The target was a hemerythrin-like domain-containing protein from Clostridium.

Target sequence: MLGLFTDRLLICVDKIDEQHIKLFNAIEQFREACNDRDWDEVIRVFNFLKVYFENHFKDEEEYMVKYMYSGYEEHKAEHNLFLRKIYAFDSVLKMNYISITKIMEMNEFFTENFVMHLSEVDSKLGVFLNDKL

Starting antibody Fv, numbered sequentially along each chain: VH: QVQLQQWGAGLLKPSETLSLTCAVYGGSLGGYAWSWIRQPPGKGLEWIGEIRHTGRTKYNPSLKSRVTMSVDTSKNQFSLKVSSVTAADTAVYFCARLDIYDLYLDVWGKGTTVTVSS VL: QSVLTQPPSASGTPGQRVSISCSGSSSKFRGYLVWWYQQLPGTAPKLLIFFNKIRPSGVPDRFSGSKSGTSASLAISGLRSEDEADYYCAARYSLGSGGVFGTGTKVTVL

Nothing was measured in a lab: every structure and every outcome was a computed prediction.

The first step made light N52Y/K53N. Light Asn52 had grazed target Asp7, while light Lys53 formed a salt bridge with target Asp14. The pair came out far behind the start in the prediction. No reliable complex emerged, and losing the charge pair was one plausible cause.

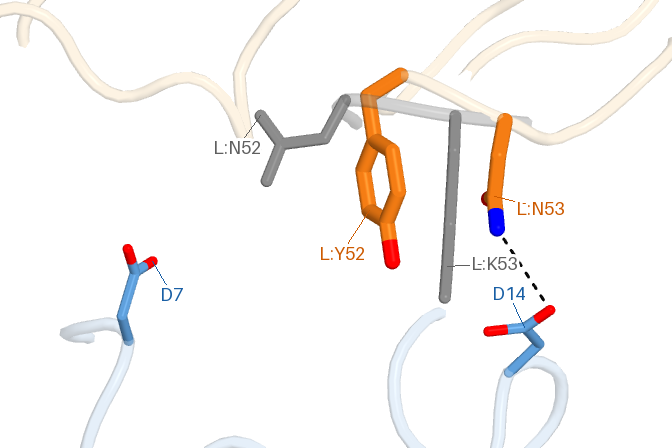
Light N52Y/K53N near target Asp7 and Asp14, with old side chains gray, new ones orange and target residues blue. Each close-up shows one of several predicted models, with close polar atoms joined by dashes; a bond that most other predictions lack is treated as absent in the text.

Heavy I100T and light F50P came next. Heavy Ile100 had rested against target Gln29, and light Phe50 brushed target Glu18. Predicted affinity fell sharply, and the antibody could not be placed with confidence. Threonine offered less packing surface, and proline may have distorted the framework beside CDR-L2.

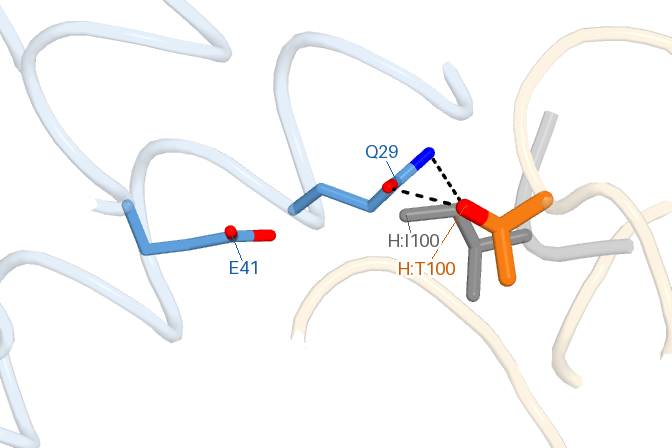
Heavy I100T near target Gln29 and Glu41.

Step three paired heavy T54S with light L95F, where the old residues had packed against target Asp38 and Asn25, respectively. This design came out ahead in the prediction and became the current lead. Heavy Ser54 only skimmed the surface, but light Phe95 reached target Leu2, Phe24, Asn25 and Glu28. Broader packing may have helped, though neither mutation was tested alone.

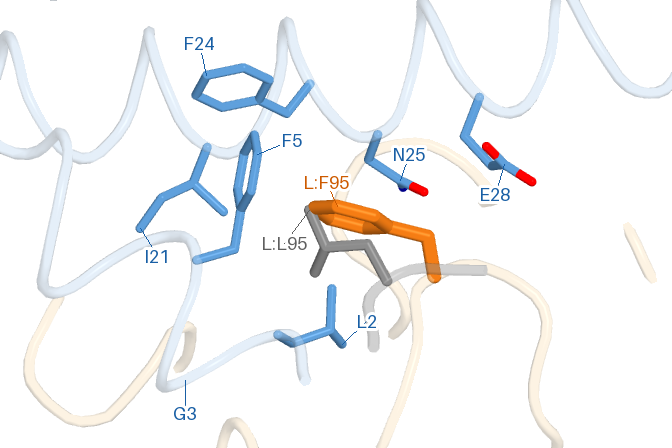
Light L95F among target Leu2, Phe24, Asn25 and Glu28.

Light G31I/L33M altered CDR-L1, where the glycine had made backbone hydrogen bonds with target Met1, Leu2 and Gly3, and the leucine touched target Leu2. The mutations were expected to reduce affinity. Light Ile31 met target Phe5 and Asp7, and light Met33 met target Glu18 and Ile21, but neighboring CDR-L2 lost packing, perhaps outweighing those gains.

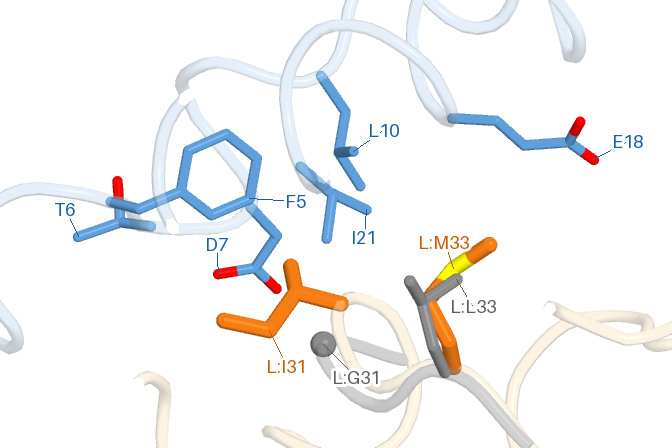
Light G31I/L33M near target Phe5, Asp7, Glu18 and Ile21, with the old binder overlaid on the new pose.

Light L33G/F95L changed the leucine contacting target Leu2 and the ring lying against target Leu2, Phe24, Asn25 and Glu28. The prediction put it far behind the current lead. Light Gly33 held no stable contact and light Leu95 made only glancing ones, suggesting that too much nonpolar surface had gone at once.

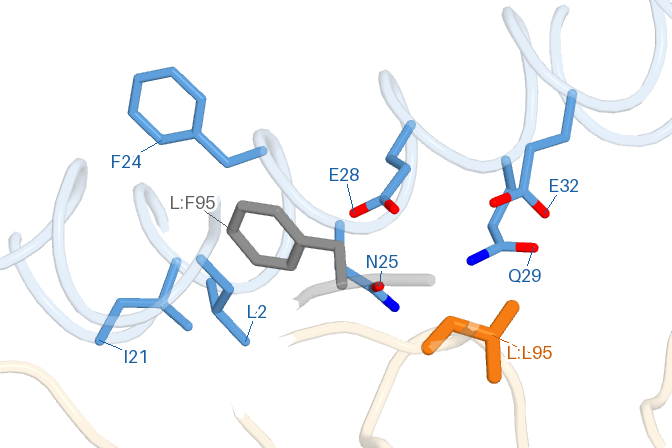
Light F95L near target Leu2, Phe24, Asn25 and Glu28.

In step six, heavy R52T/I100K replaced an arginine that hydrogen-bonded to target Gln29 and paired with target Glu32 and Glu41, plus the isoleucine against target Gln29. A large loss of affinity was predicted, with no trustworthy pose. The new lysine probably could not replace the arginine's polar network.

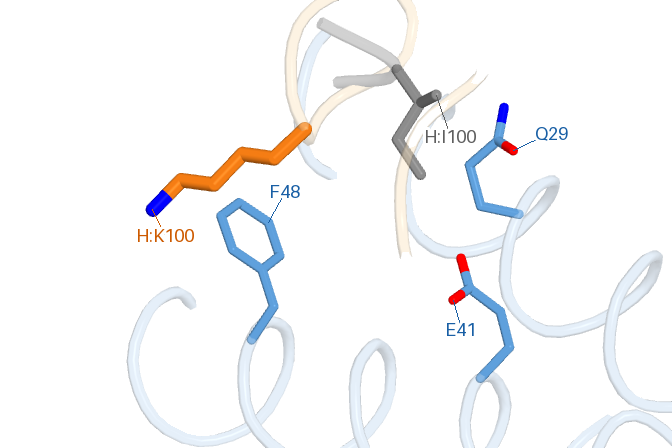
Heavy I100K near target Gln29, Glu41 and Phe48, overlaid on the earlier pose.

Light F50Y added a hydroxyl to the framework ring that brushed target Glu18. It came out about level in the prediction and was not kept. The tyrosine hydrogen-bonded to that glutamate, but light Leu33 lost contact with target Leu2, possibly cancelling the benefit.

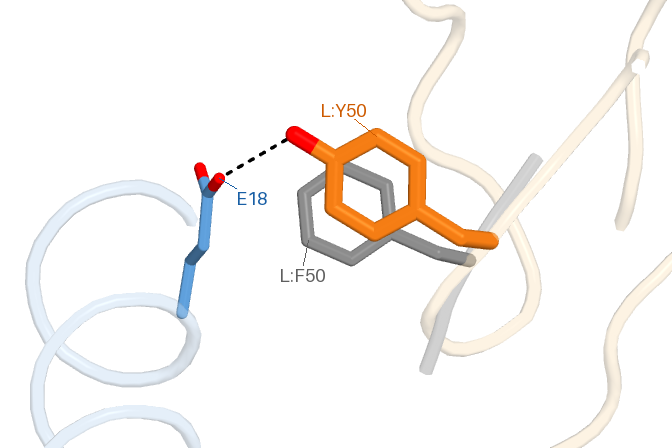
Light F50Y beside target Glu18.

Light I54E changed an isoleucine packed against target Glu18. It was expected to reduce affinity. The two glutamates sat close together, the pose shifted, and heavy Tyr101 lost its backbone hydrogen bond to target Asn25. Repulsion between like charges was the likely cause.

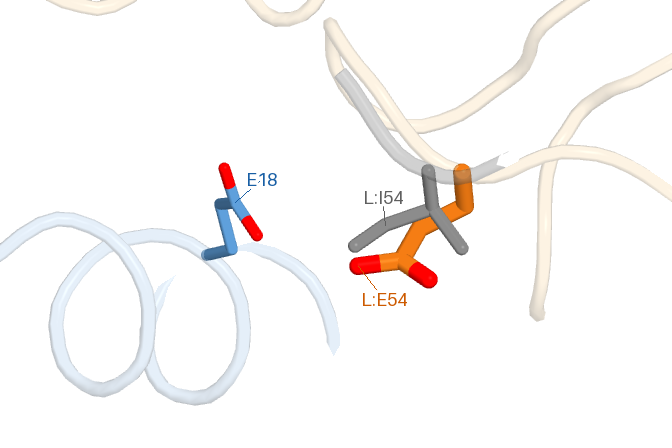
Light I54E beside target Glu18, with the old binder overlaid on the new pose.

Step nine combined heavy S54Y with light L33Y. The serine had lightly touched target Asp36 and Asp38, and the leucine lay against target Leu2. The variant fell far behind in the prediction and had no dependable pose. Either bulky ring might have crowded the interface.

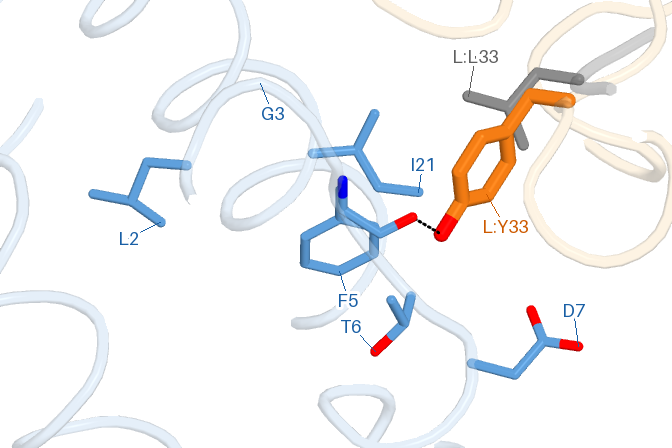
Light L33Y near target Leu2, Phe5 and Ile21.

Heavy L103I was then tried with light I54E, at residues contacting target Asn25 and Glu18, respectively. Expected affinity dropped steeply, and the placement became uncertain. Charge repulsion may have recurred, and the larger drop than with light I54E alone suggested that isoleucine's branching also fitted poorly in CDR-H3.

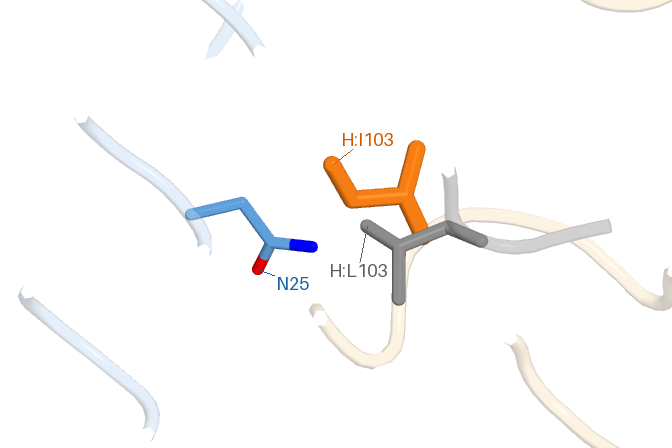
Heavy L103I beside target Asn25, overlaid on the earlier pose.

Light Y93L/F95L replaced two CDR-L3 rings. The tyrosine had packed against target Met1 and made backbone hydrogen bonds with target Met1 and Leu2; the phenylalanine covered target Leu2, Phe24, Asn25 and Glu28. The pair was expected to enhance affinity and became the current lead. Light Leu93 grazed target Leu4, light Leu95 met target Gly3, Leu4 and Glu28, and light Lys67 gained a salt bridge with target Asp7. The target's N-terminal segment apparently settled differently, making a ring at light position 95 dispensable here.

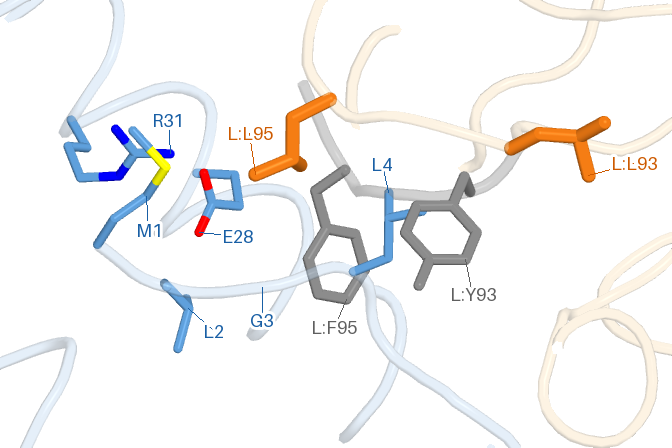
Light Y93L/F95L near target Met1 through Leu4 and Glu28, with the old binder overlaid on the new pose.

Step twelve joined heavy G30W and light N52K, at residues just within reach of target Arg44 and Asp7, respectively. It came out behind in the prediction. The tryptophan packed against target Asp40 and Arg44 and hydrogen-bonded to target Glu41, while the lysine found no lasting partner. Heavy Arg52 lost its salt bridge with target Glu32 and sat near target Arg44, a like charge, which may have offset the added packing.

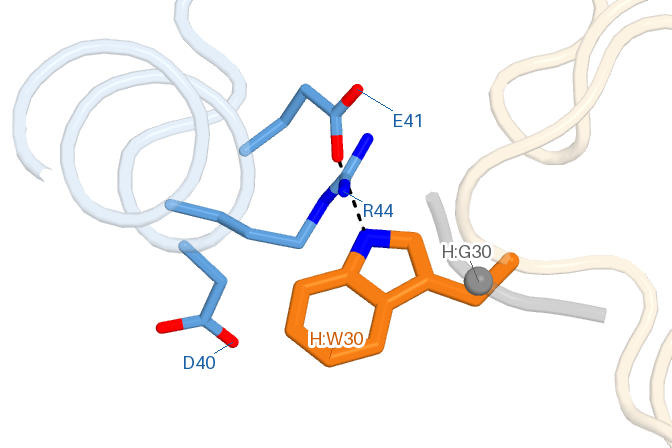
Heavy G30W near target Asp40, Glu41 and Arg44.

Heavy G30S/Y101F changed that same glycine and a tyrosine that lay against target Lys22, Ala26 and Phe48, with a backbone hydrogen bond to target Asn25. The pair was expected to reduce affinity greatly. The serine still only grazed target Arg44, and the phenylalanine kept most contacts, trading target Lys22 for Val45. The hydroxyl may have mattered, but the contacts did not explain so large a loss.

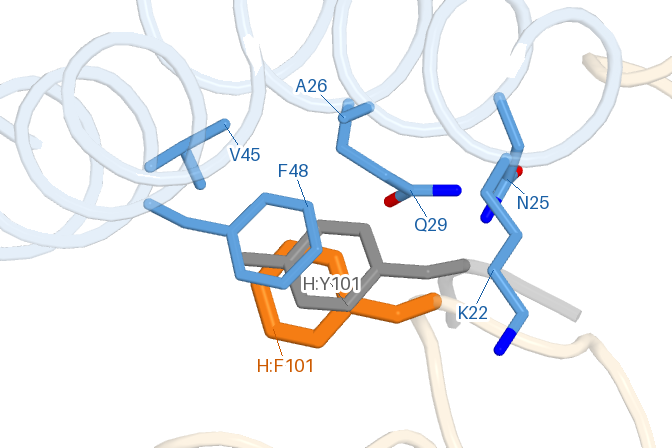
Heavy Y101F among target Lys22, Asn25, Ala26, Val45 and Phe48.

Light F51I/S94K followed. The phenylalanine had covered target Glu18 and Ile21, and the serine skimmed target Leu4. The prediction left this variant far behind the current lead. The lysine packed against target Leu4, but the isoleucine retained only target Ile21, and heavy Arg52 again parted from target Glu32. Those losses plausibly contributed.

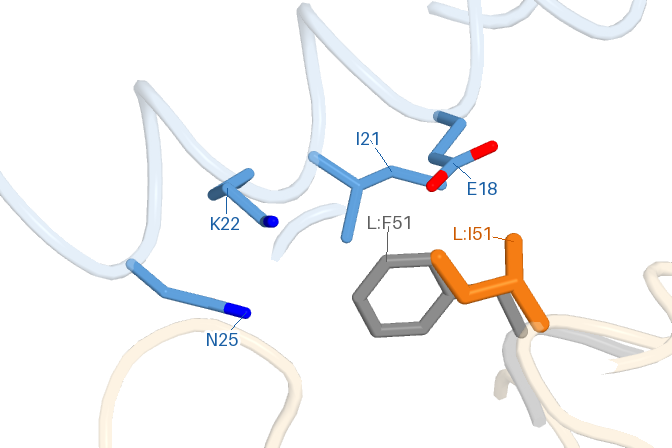
Light F51I near target Glu18, Ile21 and Lys22.

Heavy D102M replaced an aspartate that both packed against target Lys22 and formed a salt bridge with it. Predicted affinity declined. Methionine preserved the packing but offered the lysine's charge no good partner, a likely cost. Salt bridges to target Glu32 and Asp7 also disappeared.

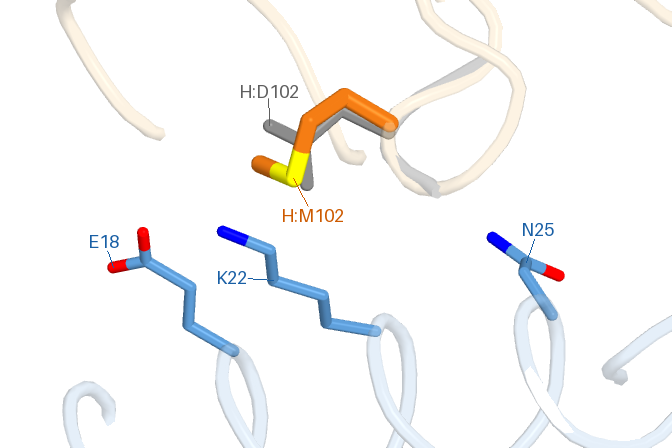
Heavy D102M near target Glu18, Lys22 and Asn25.

Heavy D102Q exchanged the same partner of target Lys22 for glutamine. It came out ahead in the prediction and became the current lead. Glutamine packed against the lysine and hydrogen-bonded to it, while light Tyr32 and Phe51 gained contacts with target Thr6 and Lys22, respectively. Taken with methionine, this suggested that the site rewarded a polar tip without requiring a negative charge.

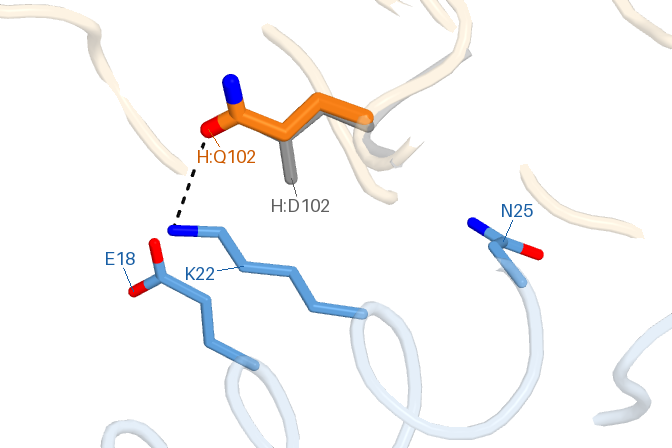
Heavy D102Q near target Glu18, Lys22 and Asn25.

Light G31K altered a glycine whose backbone by then hydrogen-bonded to that of target Asp7. It was expected to reduce affinity severely, and no convincing pose emerged. As with the earlier isoleucine, a side chain here may have hindered the close approach of the backbones.

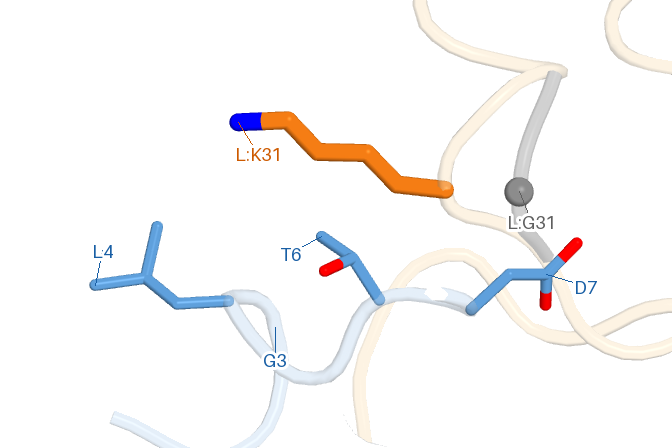
Light G31K near target Gly3, Leu4, Thr6 and Asp7.

The best design carried heavy T54S/D102Q and light Y93L, with light position 95 back at leucine. It came out far ahead of the start in the prediction, with a confidently modelled interface.

Final sequence: VH: QVQLQQWGAGLLKPSETLSLTCAVYGGSLGGYAWSWIRQPPGKGLEWIGEIRHSGRTKYNPSLKSRVTMSVDTSKNQFSLKVSSVTAADTAVYFCARLDIYQLYLDVWGKGTTVTVSS VL: QSVLTQPPSASGTPGQRVSISCSGSSSKFRGYLVWWYQQLPGTAPKLLIFFNKIRPSGVPDRFSGSKSGTSASLAISGLRSEDEADYYCAARLSLGSGGVFGTGTKVTVL

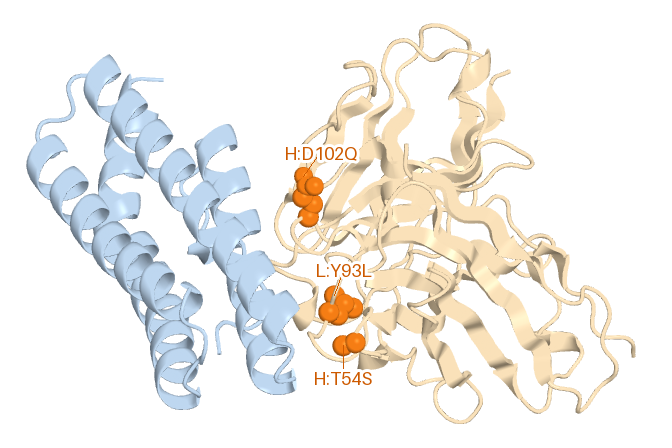
The final complex, with the target pale blue, the binder pale orange and side chains differing from the start as orange spheres.

Overall, the predictions favored positive side chains facing the target's acidic patches: heavy Arg52, Arg56 and Lys58 around target Glu32, Asp36 and Glu41, light Lys53 at target Asp14, and light Lys67 at target Asp7. They favored nonpolar and aromatic packing along the helices, with heavy Ile100, Tyr101 and Leu103 over target Asn25, Ala26, Gln29 and Phe48, and light Leu33, Phe51 and Ile54 around target Glu18 and Ile21. Target Lys22 was best served by a neutral hydrogen-bonding partner, heavy Gln102. The target's N-terminal loop suited a small light Gly31 and packing from light Tyr32 and Leu95.

The predictions argued against an acid facing target Glu18 or methionine opposite target Lys22, and against a large side chain at light position 31. With less certainty, because those mutations came in pairs, they also discouraged removing the binder's basic anchors, replacing light Leu33, or disturbing the central packing residues.